Q: How can a nanobody grip a surface where charged side chains, which favor water, lie beside hydrophobic ones, which favor burial? This site on a Saccharomycetaceae glutaredoxin domain-containing protein poses that problem.

Target: MVSQETINHVKDLINEKDVFVASKSYCPYSKAALNTLFTELNVPTSKALVLQVNQLPEGSDIQDALLELTGQRTVPNIYIKGKHIGGNDDLQILKQSGKLEKLLEGILE

Starting nanobody: QVQLQESGGGLVQPGGSLRLSCAASGSKVRISLWGWYRQPPGKQREWVATIYYKGSTVYADSVKGRFAISRDNAKNTVYLQMNDLKPEDTAVYYCNAFYGIGMSWGQGTQVTVSS

Predicted starting complex, target first:
Amino acid sequence: MVSQETINHVKDLINEKDVFVASKSYCPYSKAALNTLFTELNVPTSKALVLQVNQLPEGSDIQDALLELTGQRTVPNIYIKGKHIGGNDDLQILKQSGKLEKLLEGILE
Amino acid sequence: QVQLQESGGGLVQPGGSLRLSCAASGSKVRISLWGWYRQPPGKQREWVATIYYKGSTVYADSVKGRFAISRDNAKNTVYLQMNDLKPEDTAVYYCNAFYGIGMSWGQGTQVTVSS
Repeated sequence: MVSQETINHVKDLINEKDVFVASKSYCPYSKAALNTLFTELNVPTSKALVLQVNQLPEGSDIQDALLELTGQRTVPNIYIKGKHIGGNDDLQILKQSGKLEKLLEGILE
Repeated sequence: QVQLQESGGGLVQPGGSLRLSCAASGSKVRISLWGWYRQPPGKQREWVATIYYKGSTVYADSVKGRFAISRDNAKNTVYLQMNDLKPEDTAVYYCNAFYGIGMSWGQGTQVTVSS
């Protein structure tokens, strides 16, 4: 059960930076998404918030709030400019089509 | 790696106040978010409060109106002002800090609220 306060907290987290990723440190799909954003495309780390939800006591509550907001509980769970992108498969589709770089316009140095 | 050190814990009577501090060291690190957490005896660590880069705050229901989180960006320090303390607030208090895409935990400071 997810409180409205937790939902509001997660909305604030999503909008704190230009890029938000809920991740688990051991998850290969989370690692792949982070590599695409921060190594391949060089999103500045100063413009991103990454939560390793397996390392936070409120991590499961955060995932429950993301499920309520988006229908997705799984990691990686990705937002860019406050818009829900989805998981790693969704991110890679945007990258392959060239739309990811367009979406990141103004974020990339 | 950012290193965090809490201070300000101690023994206090119910109704009393304490102010916790947490300072970051490890070069010239820019902290984005700070959090306070606590681990009561025999329980798992739980979230208490978060302060965002721009200064807005959010609190767990159990501490709303009694605790205030603040930050001093020049000193890379976060504070937790704890008022109207109750025996249920007895715990080891931990800070964490987000920097780049990473996060670090402090070592903890004991707060004991007892007659």

A: It needs polar partners for the former and close packing against the latter. All structures and changes in binding here come from computation, not experiment. Substitutions are always in the binder, numbered sequentially rather than by an antibody scheme.

Q: What does tyrosine 52 to serine do? This CDR2 residue hydrogen-bonds to target His9 and lies against Asp12, Leu13 and Glu16.

A: It ranks better and becomes the current lead. Serine only grazes the helix, while binder Arg30 gains a salt bridge and Ser32 a hydrogen bond to target Glu16. Removing the ring may let the loops settle differently.

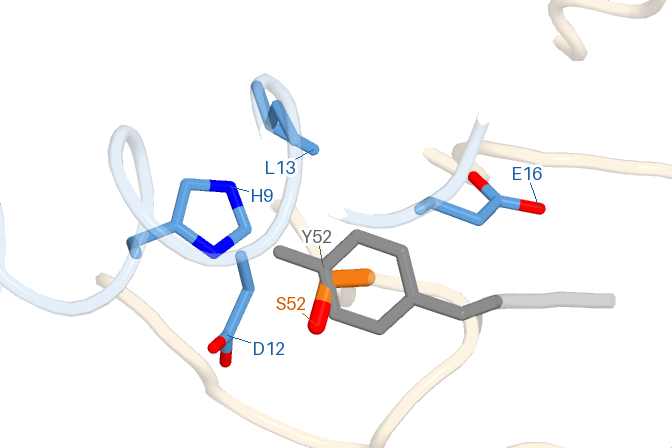
Tyrosine 52 to serine near target His9, Asp12, Leu13 and Glu16, with the old side chain gray, the new orange and the target blue. Only one of the repeated predictions is pictured each time, with dashes for its possible hydrogen bonds; only those that persist from model to model count as bonds in the text.

Q: What about serine 32 to aspartate, lysine 54 to serine and valine 58 to alanine? On the target, the first meets Glu16 and Leu49, the second Asp12, and the third Glu5, Thr6 and His9.

A: The trio comes out ahead in the prediction and is kept. Asp32 forms a salt bridge with target Lys17, and Ala58 still meets Glu5 and His9. Target Glu16 trades binder Arg30 for hydrogen bonds from Ser52, Ser54 and the Tyr53 backbone. Better polar pairing is plausible, though no substitution can take individual credit.

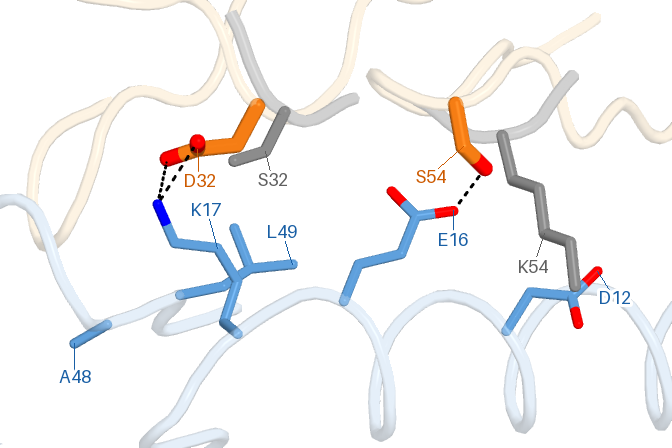
Serine 32 to aspartate and lysine 54 to serine, near target Asp12, Glu16, Lys17 and Leu49.

Q: And serine 54 to glycine, removing a hydroxyl where the binder bonds to target Glu16?

A: It is predicted to be neutral, so serine stays. Glycine bonds to Glu16 through its backbone, which apparently suffices.

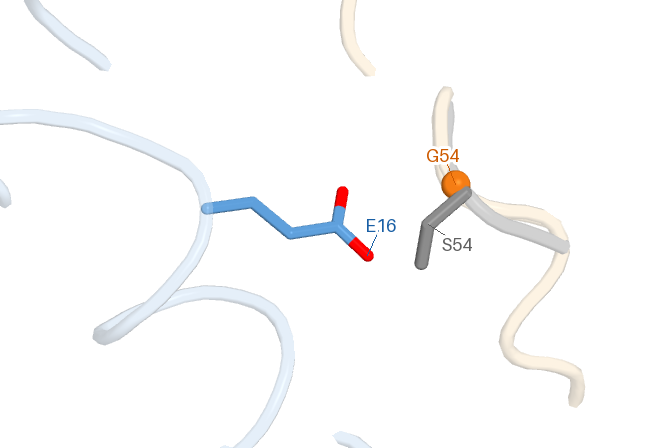
Serine 54 to glycine beside target Glu16.

Q: Serine 54 to arginine, at that same bond?

A: That ranks far worse. Despite its opposite charge, arginine scarcely reaches target Glu16, and binder Thr50 loses its hydrogen bond to target His9. Those lost bonds may explain the drop.

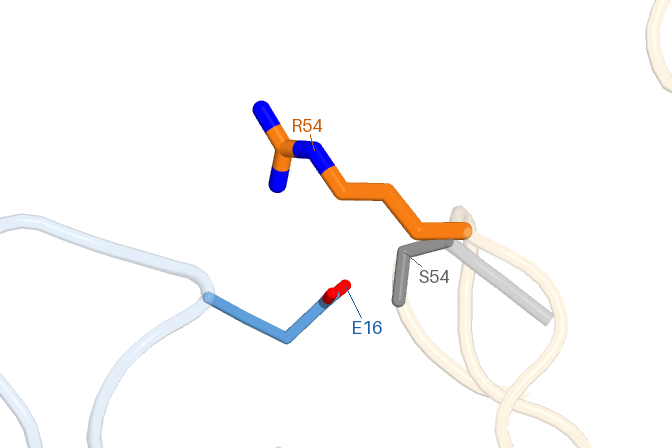
Serine 54 to arginine beside target Glu16.

Q: In CDR3, how does phenylalanine 98 to isoleucine fare? The ring rests on target Leu49, Leu51 and Leu56.

A: It is predicted to be beneficial and joins the current lead. Isoleucine keeps all three leucines, and binder Met103 gains contact with target Gln55. A smaller, branched chain may fit this patch more comfortably.

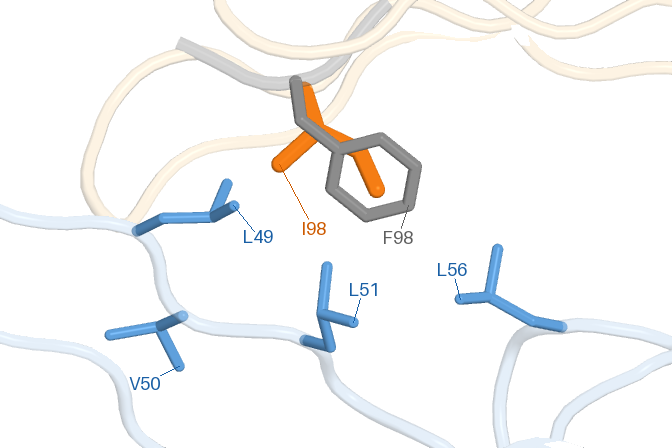
Phenylalanine 98 to isoleucine among target Leu49, Leu51 and Leu56.

Q: What of leucine 33 to glutamine, where CDR1 touches target Leu13?

A: It ranks about level and is not kept. Glutamine retains Leu13 and adds a hydrogen bond to target His9, perhaps just repaying the cost of taking an amide out of water.

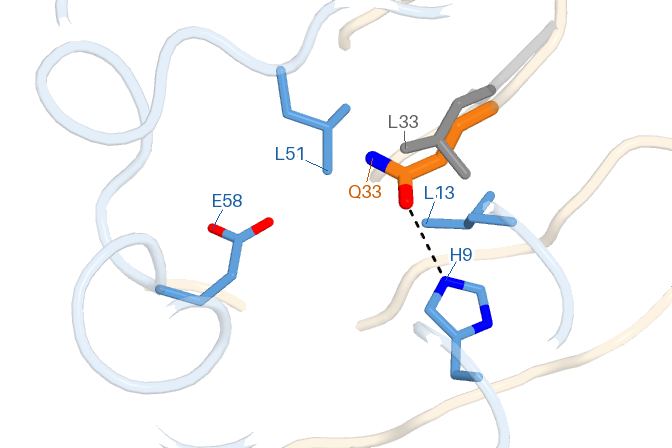
Leucine 33 to glutamine near target His9 and Leu13.

Q: Alanine 58 to histidine, replacing a methyl against target Glu5 and His9?

A: It comes out behind in the prediction. Histidine bonds to target Glu5 and Asp12, but binder Ser56 loses its bond to target His9. The new bonds may disturb a better arrangement.

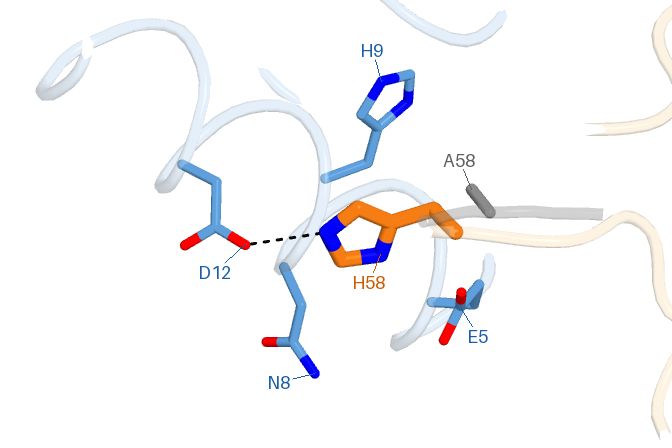
Alanine 58 to histidine near target Glu5, Asn8, His9 and Asp12.

Q: Take leucine 33 to aspartate, tyrosine 53 to asparagine and tyrosine 59 to leucine. The originals respectively touch target Leu13, bond through the backbone to Glu16 and graze Glu5.

A: This step ranks far worse, and the binder cannot be placed reliably. A charge against hydrophobic Leu13 could be costly, but there are no dependable contacts to confirm that.

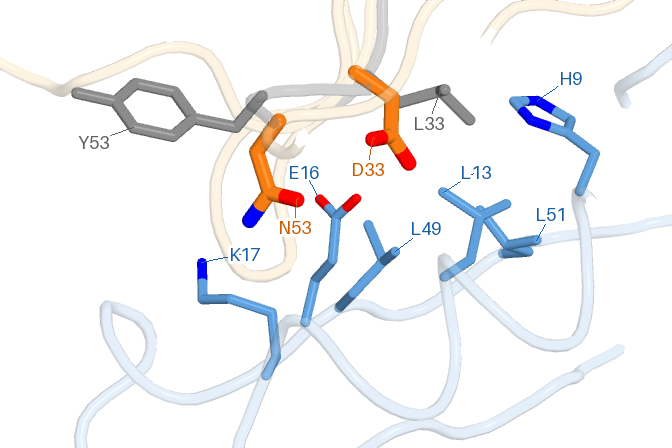
Leucine 33 to aspartate and tyrosine 53 to asparagine, overlaid on the earlier pose near target Leu13 and Glu16.

Q: Binder Arg30 sits near the similarly charged target Lys17. What does arginine 30 to aspartate do?

A: The prediction is neutral, and arginine remains. Aspartate finds no lasting partner, and the original repulsion seems to matter little.

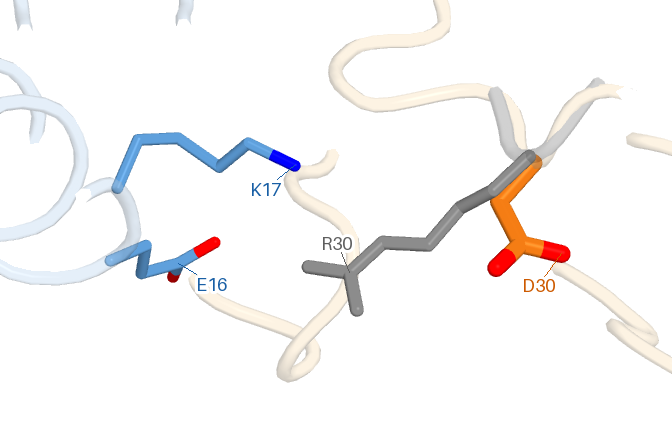
Arginine 30 to aspartate near target Glu16 and Lys17.

Q: How about aspartate 32 to tyrosine, leucine 33 to phenylalanine and serine 56 to valine? In order, they pair with target Lys17, touch Leu13, and bond to His9 and Asp12.

A: Together they are predicted to be strongly deleterious. Both rings find packing, but the binder shifts, the Lys17 salt bridge and the serine's bonds vanish, and framework Tyr37 leaves target Pro57 and Glu58. Extra bulk seemingly cannot replace those interactions.

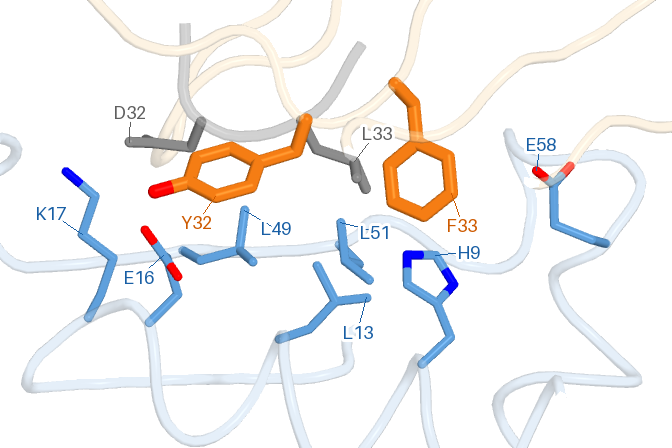
Leucine 33 to phenylalanine and aspartate 32 to tyrosine, near target Leu13, Lys17, Leu49 and Leu51.

Q: Consider threonine 50 to asparagine, threonine 57 to valine and isoleucine 98 to valine. Thr50 bonds to target His9, Thr57 grazes Glu5 and His9, and Ile98 covers the three leucines.

A: They rank about the same, leaving the current lead unchanged. Asn50 bonds to target Glu58 instead, and Val57 stays peripheral. Val98 lets go of target Leu56, but binder Met103 reaches it, possibly compensating.

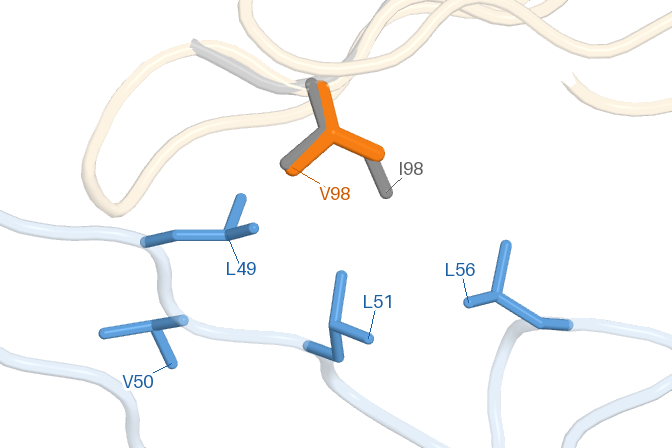
Isoleucine 98 to valine near target Leu49, Leu51 and Leu56.

Q: What if serine 54 to arginine and isoleucine 98 to valine accompany isoleucine 101 to methionine? Besides the Glu16 bond and leucine patch, that involves Ile101's contacts with target Phe38, Thr45 and Val50.

A: The set comes out level and is not adopted. Met101 adds target Leu34, and binder Met103 again covers Leu56. Here Arg54 bonds to Glu16 through its backbone, which may be why it is tolerated.

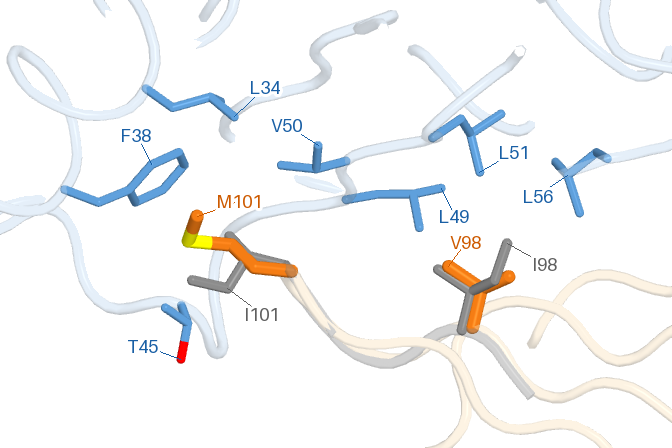
Isoleucine 101 to methionine and isoleucine 98 to valine, near target Leu34, Phe38, Val50 and Leu56.

Q: And isoleucine 101 to tyrosine, against target Phe38, Thr45 and Val50?

A: It ranks worse. Tyrosine touches the same residues, so the contacts do not explain why; a rigid, polar ring might fit less well.

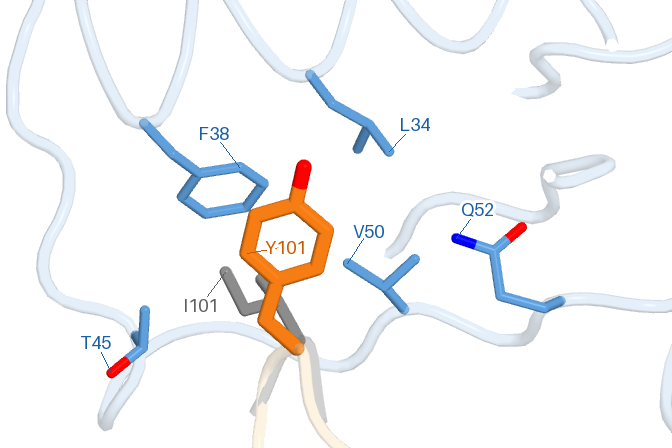
Isoleucine 101 to tyrosine near target Phe38, Thr45 and Val50.

Q: Lysine 28 to aspartate, at a CDR1 position without a stable target contact?

A: It is predicted to be neutral and is left out. Aspartate also finds no partner, probably lying too far away. Binder Tyr53 loses its backbone bond to target Glu16 without evident cost.

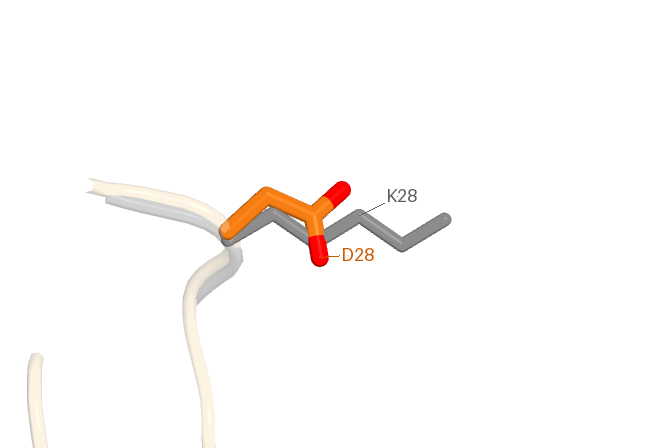
Lysine 28 to aspartate, with no target residue near enough to draw.

Q: What about serine 54 to tyrosine, threonine 57 to arginine and alanine 58 to arginine? Ser54 bonds to target Glu16, while Thr57 brushes Glu5 and His9 and Ala58 rests on them.

A: The ranking hardly moves, so the current lead stands. Tyr54 lies against Glu16, Arg57 remains marginal, and Arg58 bonds to target Thr6. These positions can apparently accommodate some large side chains.

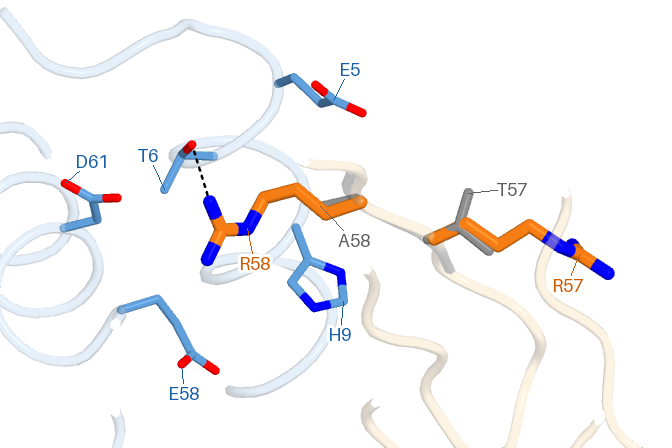
Alanine 58 to arginine and threonine 57 to arginine, near target Glu5, Thr6 and His9.

Q: Suppose serine 56 to lysine, threonine 57 to tyrosine and isoleucine 101 to arginine come together. Ser56 bonds to target His9 and Asp12, Thr57 skims that helix, and Ile101 covers the Phe38 patch.

A: They fall far behind in the prediction, with no trustworthy binding orientation. Losing the hydroxyl or putting charge on a hydrophobic patch could be responsible, but the effects cannot be separated.

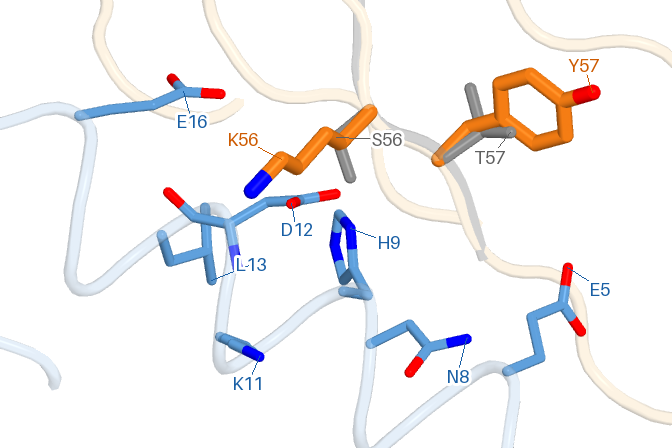
Serine 56 to lysine and threonine 57 to tyrosine, overlaid on the earlier pose near target Glu5, His9 and Asp12.

Q: Serine 56 to threonine alone, at those bonds to target His9 and Asp12?

A: It is predicted to be deleterious. Threonine makes neither bond and only brushes Asp12 and Glu16, while binder Tyr53 loses its backbone bond. The added methyl probably keeps the hydroxyl out of position.

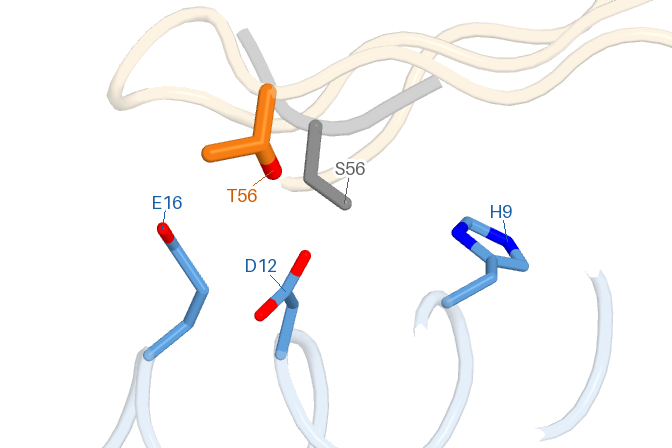
Serine 56 to threonine near target His9, Asp12 and Glu16.

Q: And lysine 28 to aspartate, serine 54 to arginine and tyrosine 99 to tryptophan? Only Ser54 has a steady partner, target Glu16.

A: This step ranks about even and is not carried forward. Asp28 and Trp99 stay unengaged, while Arg54 rests on Glu16 and bonds through its backbone, again suggesting that keeping this contact matters.

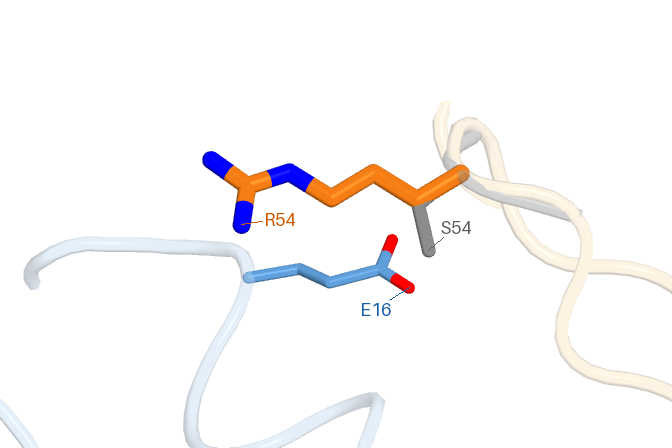
Serine 54 to arginine next to target Glu16.

Q: Which design is best overall?

A: The one carrying Asp32, Ser52, Ser54, Ala58 and Ile98. It ranks far better than the start, and its interface is predicted with confidence.

Final nanobody: QVQLQESGGGLVQPGGSLRLSCAASGSKVRIDLWGWYRQPPGKQREWVATISYSGSTAYADSVKGRFAISRDNAKNTVYLQMNDLKPEDTAVYYCNAIYGIGMSWGQGTQVTVSS

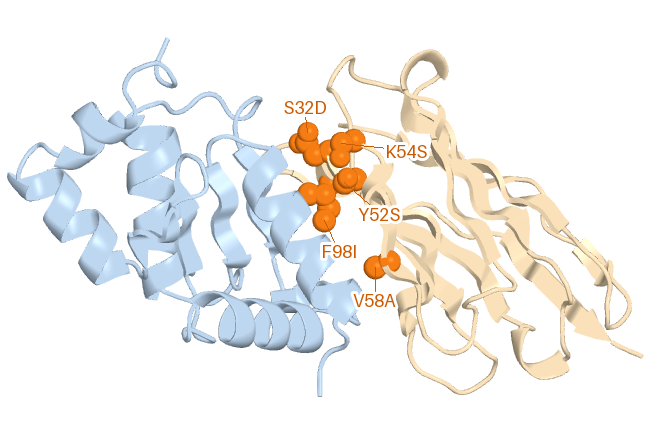
The final complex, with the target pale blue, the binder pale orange and the substituted side chains as orange spheres.

Q: So what does this target want from a binder?

A: Along the target's His9, Asp12 and Glu16, the predictions favor small hydrogen-bonding residues in CDR2, especially Ser52 and Ser56, supported by Thr50. Binder position 54 is more permissive, apparently provided it stays in contact with Glu16, and alanine suffices at 58. Salt bridges flank this network, from binder Asp32 to target Lys17 and binder Lys64 to target Glu5.

On the hydrophobic patches they favor aliphatic side chains at binder positions 98 and 101. Nearby, binder Gly100 pairs backbones with target Val50, while framework Tyr37 and Trp47 hold the target's Glu58 loop.

They disfavor the aromatic rings tried at 52, 98 and 101, histidine at 58, arginine alone at 54, and even modest extra bulk at 56. Combinations that put charge on hydrophobic contacts or crowd CDR1 with rings also fare poorly in the predictions.